Changing a nanobody against ClpS

The starting design is a nanobody set against the helices and an adjoining loop of ClpS, the bacterial adapter protein of the ATP-dependent Clp protease.

Target sequence: MSTEVLEKRSTSTVRKPAPRYRVLLHNDDFNTMEYVVQTLMKAVAGMTQPQAVNIMMEAHTNGVALVITCALEPAEFYCETLKNHGLSSTIEPDE

Starting nanobody: QVQLVESGGGVVQAGGSLRLSCAASGSTSDIFEMAWYRQAPGNVRRLVAAILTIGGIPNYEDSVRGRFTISRDNAENTVSLQMNSLKPEDTAIYYCNVKTSPGFSPITESSWGQGTQVTVSS

Residues are numbered sequentially along each chain, not by an antibody scheme. All structures and binding outcomes here are computational predictions, and none has been measured.

In the binder's CDR1, F32 lies against target M33, M57 and H60. In CDR2, L52 meets target M57, I54 meets M33, E34 and V37, and I57 meets V53. In CDR3, F104 sits among target L25, N27, V36, M56, A59 and H60, and its backbone hydrogen-bonds to those of D28 and N31. Binder S105 touches target D29 and bonds through its backbone to D28 and H60, while binder T108 also bonds to H60.

Each mutant is made from, and compared with, the best design so far, called the working design.

Problem: How does I54→V/I107→N/E109→T compare with the start?

Solution: It ranks better and becomes the working design. In CDR2, the smaller V54 keeps isoleucine's contacts with target M33, E34 and V37. In CDR3, position 107 gives up a faint touch on target H60, and 109 has no lasting contact before or after. Target H60 trades its hydrogen bond with binder T108 for one with the backbone of binder F104. No single change can be credited.

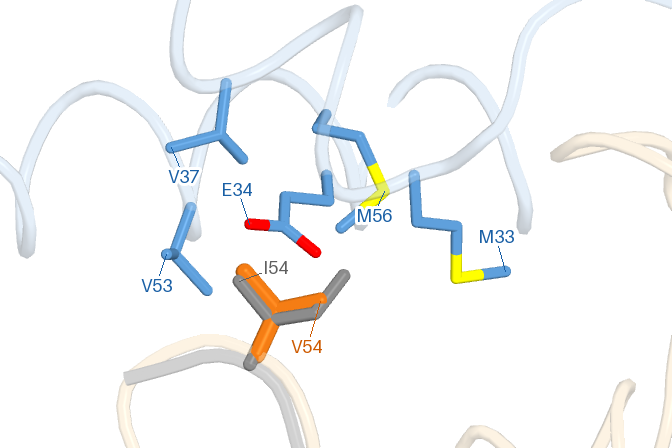
I54→V near target M33, E34 and V37, with the old side chain gray, the new one orange and target residues blue. These views use one predicted model apiece and draw its polar contacts as dashes; some don't hold up in repeat predictions, and the text doesn't count them.

Problem: What does G103→A/F104→R/P106→A do to CDR3?

Solution: It brings a large predicted loss, with no reliable placement on ClpS. Binder G103 skims the target from D28 to M33, and P106 grazes N27 and H60. Charged arginine probably suits F104's largely nonpolar pocket poorly, though either alanine may also reshape the loop.

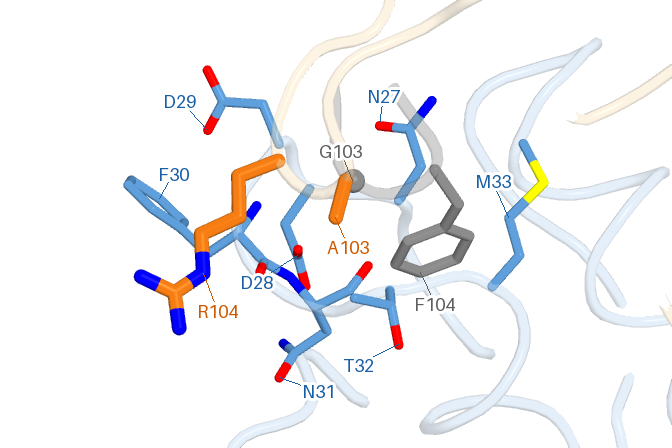
F104→R and G103→A, overlaid on the earlier pose, by target N27 to M33.

Problem: How does S105→M fare in the same loop?

Solution: It ranks far worse, and the model cannot dock it with confidence. Serine's backbone bonds to target D28 and H60, and a long methionine may not fit where the chains come so close.

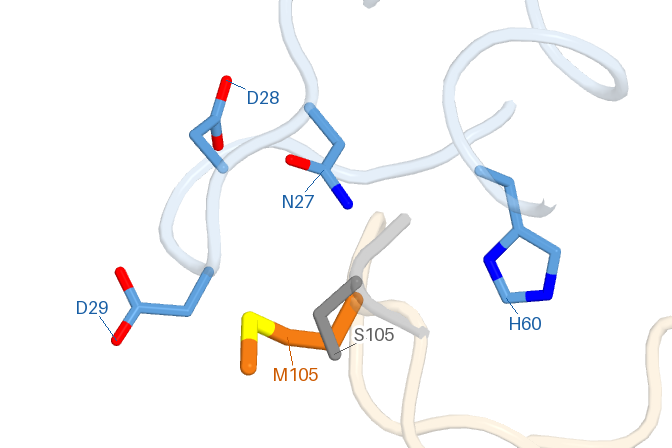
S105→M beside target D28, D29 and H60.

Problem: And the shorter, charged S105→D?

Solution: By the model, this mutant is much less likely to bind, and its pose is uncertain. The change would put an acid beside target D28 and D29, so repulsion may add to crowding.

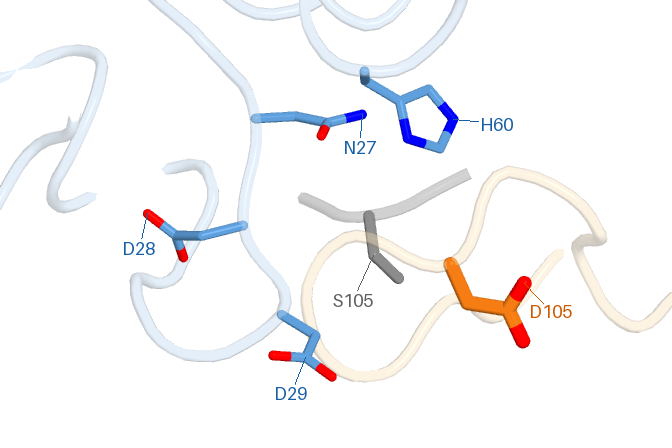
S105→D, overlaid on the earlier pose, beside target D28, D29 and H60.

Problem: What follows from F32→A in CDR1?

Solution: The predicted loss is large, and no dependable pose remains. The binder's ring covers target M33, M57 and H60, a surface that alanine's methyl group presumably cannot span.

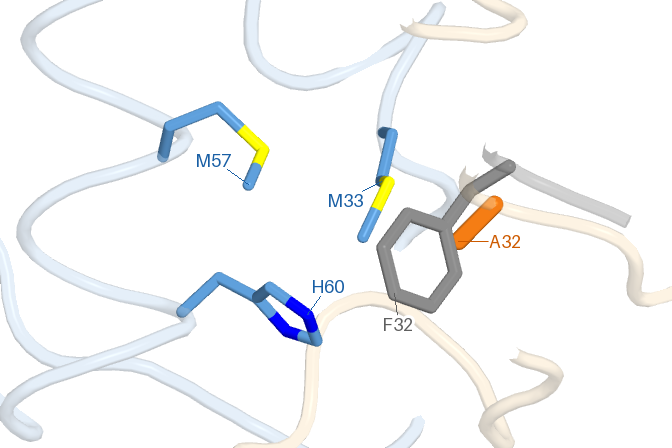
F32→A facing target M33, M57 and H60.

Problem: Does T100→S in CDR3 alter the ranking?

Solution: It gives a predicted gain and is carried forward. Neither threonine nor serine holds a contact with ClpS, so the contacts do not explain the result. Losing a methyl group might affect how the loop folds.

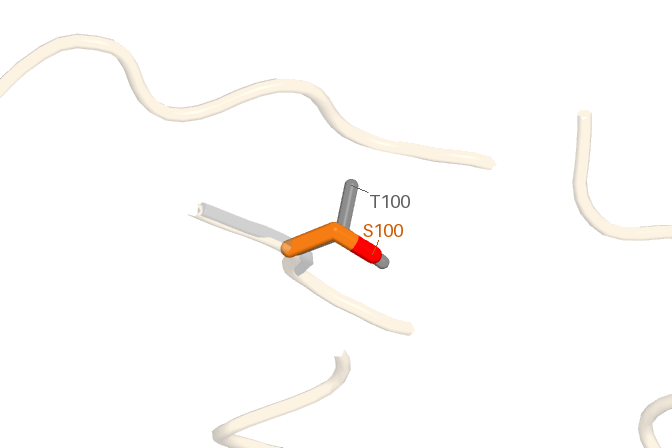
T100→S, with no target residue near enough to draw.

Problem: Where does L52→F/P102→H/F104→N rank?

Solution: It ranks far worse, with no trustworthy pose. In the working design, binder L52 rests on target M57 and P102 on D29. Replacing F104's ring with a small polar amide is a plausible cause, but the added bulk at 52 and the lost proline could also matter.

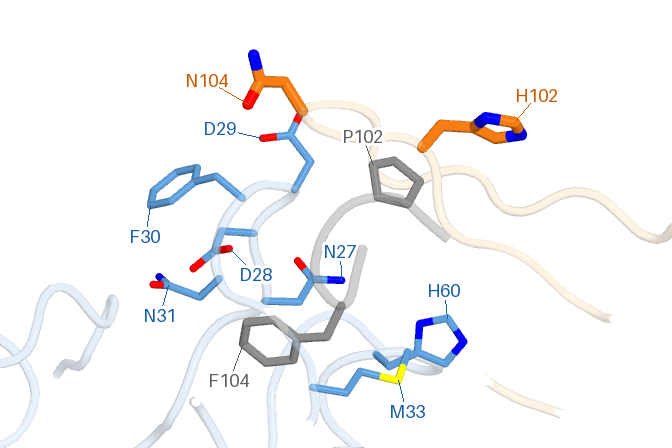
F104→N and P102→H, overlaid on the earlier pose, near target N27 to N31 and H60.

Problem: What about L52→R/I57→S/G103→E, across CDR2 and CDR3?

Solution: The model finds it much less likely to bind and cannot settle its position. Binder L52 and I57 offer nonpolar surfaces to target M57 and V53, which arginine and serine would match poorly. Glutamate at 103 would also approach the acidic target D28 and D29. These possible causes cannot be separated.

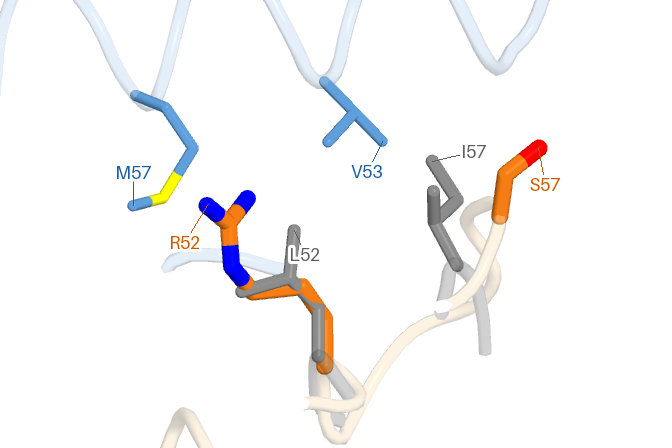
L52→R and I57→S, overlaid on the earlier pose, by target V53 and M57.

Problem: What happens with S105→G?

Solution: The mutant ranks better and becomes the working design. Binder G105 keeps the backbone bonds to target D28 and H60 but no longer packs against D29. Next door, binder F104 gains packing on target N31 and loses both its packing and its bond with H60. Given the methionine and aspartate results, this position seems to work through its backbone, with little room for a side chain.

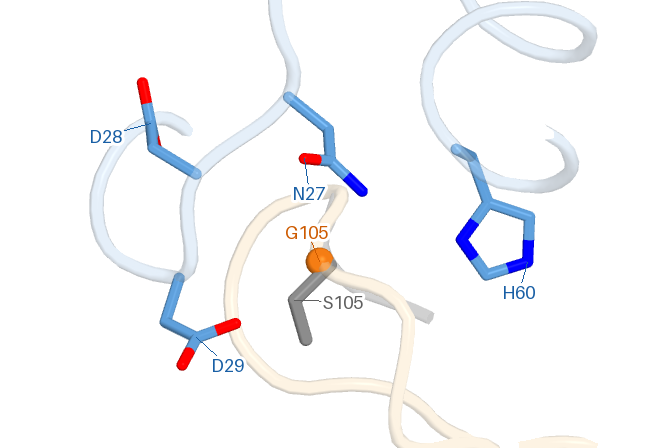
S105→G beside target D28, D29 and H60.

Problem: How does F32→L, which stays nonpolar, compare?

Solution: It ranks far worse. Binder L32 still reaches target M33 but loses M57 and H60. Nonpolar character alone appears insufficient, and the breadth of a flat ring is probably what links all three.

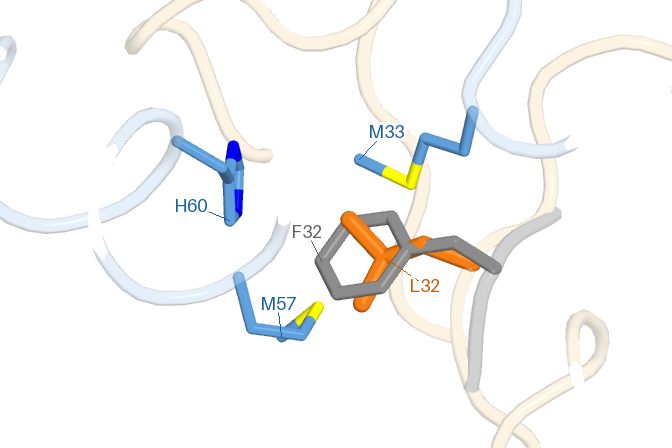
F32→L facing target M33, M57 and H60.

Problem: What is the effect of G55→Y/S101→L/G103→N?

Solution: The result is a large predicted loss and an unresolved pose. Binder G55 in CDR2 only brushes target Q49, S101 brushes M33 and H60, and G103 now shares a backbone bond with D29. Each change adds bulk near the target, so any of them could obstruct the fit.

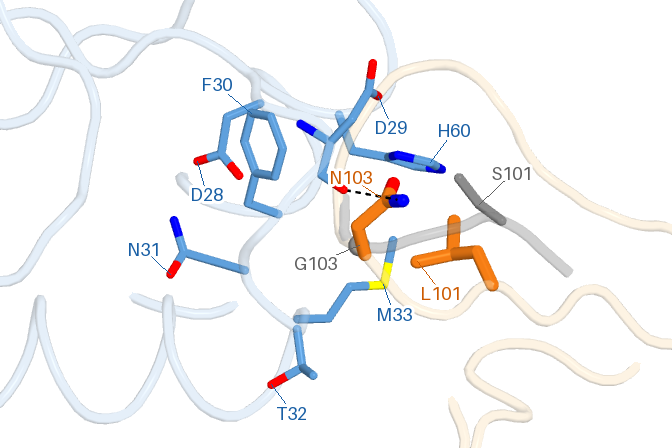
G103→N and S101→L near target D28 to M33 and H60.

Problem: How does S101→P fare on its own?

Solution: It ranks far worse and yields no convincing complex. Serine's slight contact with target M33 and H60 hardly accounts for this. Proline restricts the backbone and removes its NH group, which may distort CDR3.

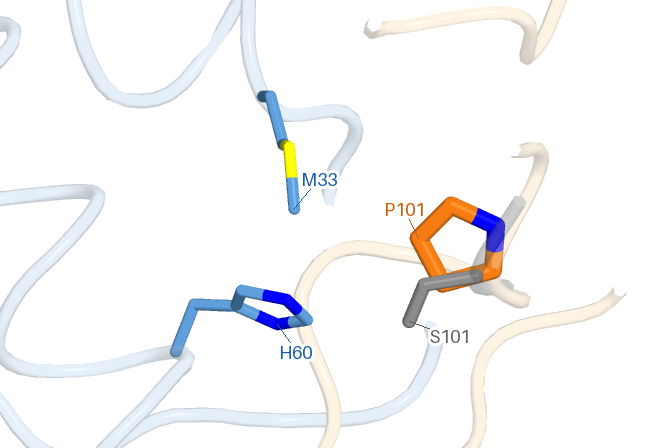
S101→P near target M33 and H60.

Problem: What does F104→G do?

Solution: It makes binding much less likely by the model, which finds no secure pose. Binder F104 nestles among target residues including L25, M33, V36, M56 and A59. Glycine could in principle keep the backbone bonds to target D28 and N31, so this single change suggests that the pocket also needs filling.

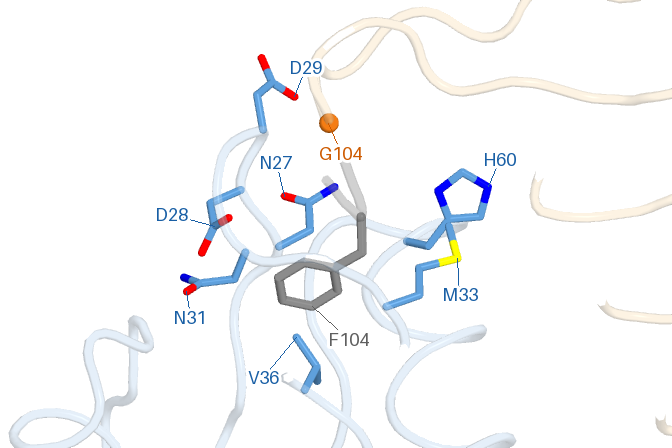
F104→G near target D28, N31, M33 and V36.

Problem: Where does F32→Y rank?

Solution: It ranks about level, and the working design keeps phenylalanine. Binder Y32 preserves the packing on target M33, M57 and H60 and adds a hydrogen bond to H60, with no clear predicted benefit. Set beside alanine and leucine, this points to the aromatic ring as the useful feature.

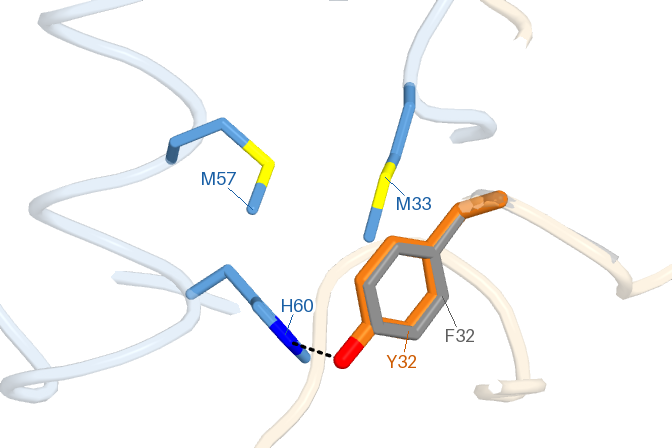
F32→Y facing target M33, M57 and H60.

Problem: What comes of P106→Q in CDR3?

Solution: It causes a large predicted loss. Binder P106 lightly touches target N27, D29 and H60, whereas glutamine packs against D29 alone. That firmer contact does not compensate, perhaps because proline's rigidity holds the neighbouring binder residues in shape.

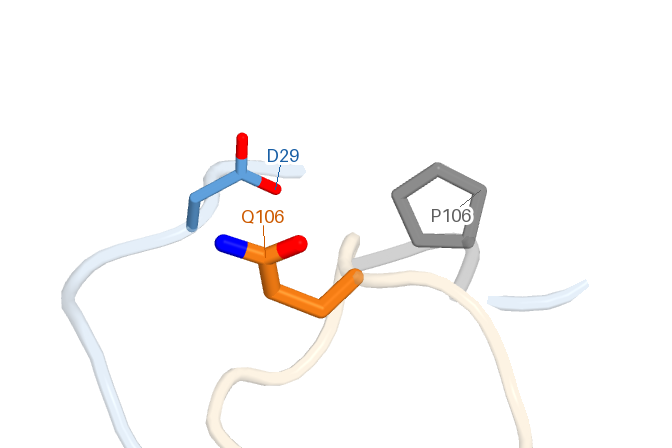
P106→Q beside target D29, with the old binder overlaid on the new pose.

Problem: How does G105→T compare?

Solution: It ranks far worse, without a credible pose. Glycine's contacts with target D28 and H60 are backbone bonds. Serine was accommodated earlier, so threonine's extra methyl branch may crowd the site or disfavor the backbone shape those bonds need.

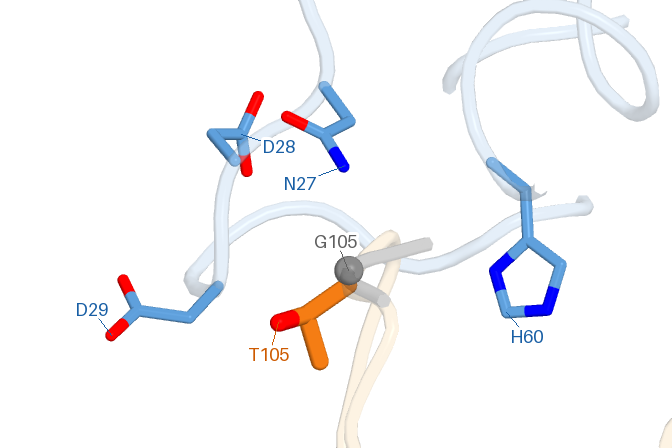
G105→T beside target D28, D29 and H60.

Problem: What does F32→T/F104→H/G105→R produce?

Solution: The predicted loss is large, and the binder cannot be placed reliably. Threonine removes the ring covering target M33, M57 and H60, histidine makes the pocket residue more polar, and arginine adds bulk near target D28. Earlier single changes make each suspect, but their shares are unknown.

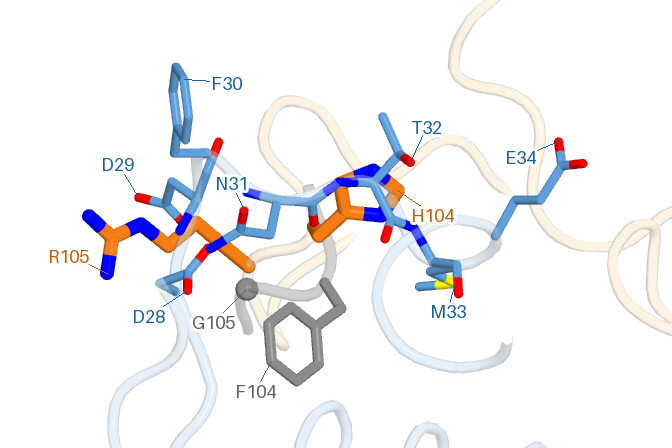
F104→H and G105→R, overlaid on the earlier pose, by target D28 to E34.

Problem: How does F32→Y/F104→N/G105→S turn out?

Solution: It ranks far worse, and its position on ClpS is uncertain. Binder Y32 was neutral alone, and S105 was present in earlier working designs. That leaves N104, a poor match for target L25, V36 and M56, as the likeliest cause, although it is never tried alone.

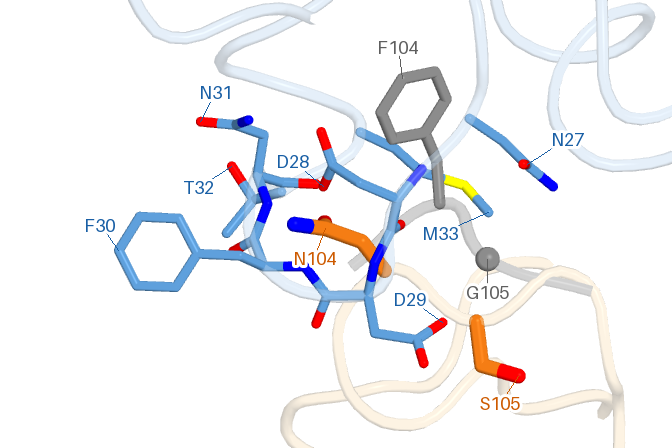
F104→N and G105→S, overlaid on the earlier pose, by target N27 to M33.

The best design overall carries I54→V/T100→S/S105→G/I107→N/E109→T. It ranks far better than the start, and its interface is predicted with confidence.

Final nanobody: QVQLVESGGGVVQAGGSLRLSCAASGSTSDIFEMAWYRQAPGNVRRLVAAILTVGGIPNYEDSVRGRFTISRDNAENTVSLQMNSLKPEDTAIYYCNVKSSPGFGPNTTSSWGQGTQVTVSS

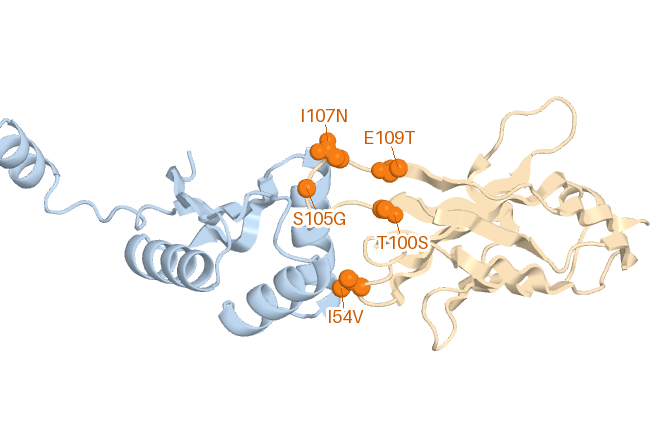
The final complex, with ClpS pale blue, the binder pale orange and side chains that differ from the start as orange spheres.

Against ClpS, the predictions favor two aromatic anchors. Binder F104 fills the pocket formed in part by target L25, M33, V36, M56 and A59, and every mutant replacing it ranks far worse. Phenylalanine or tyrosine at binder 32 spans target M33, M57 and H60, where alanine and leucine fall short.

They also favor a slim CDR3 whose backbone, at G103, F104 and G105, hydrogen-bonds to target D28, D29, N31 and H60. Glycine is preferred at binder 105, with serine next, and S100 and P106 are worth keeping. In CDR2, nonpolar L52, V54 and I57 cover target M57, V37 and V53, although these positions and G103 are only tested in combination.

The changes to avoid, by these predictions, are losing either ring, putting anything larger than serine at binder 105, introducing proline at 101 and replacing the proline at 106.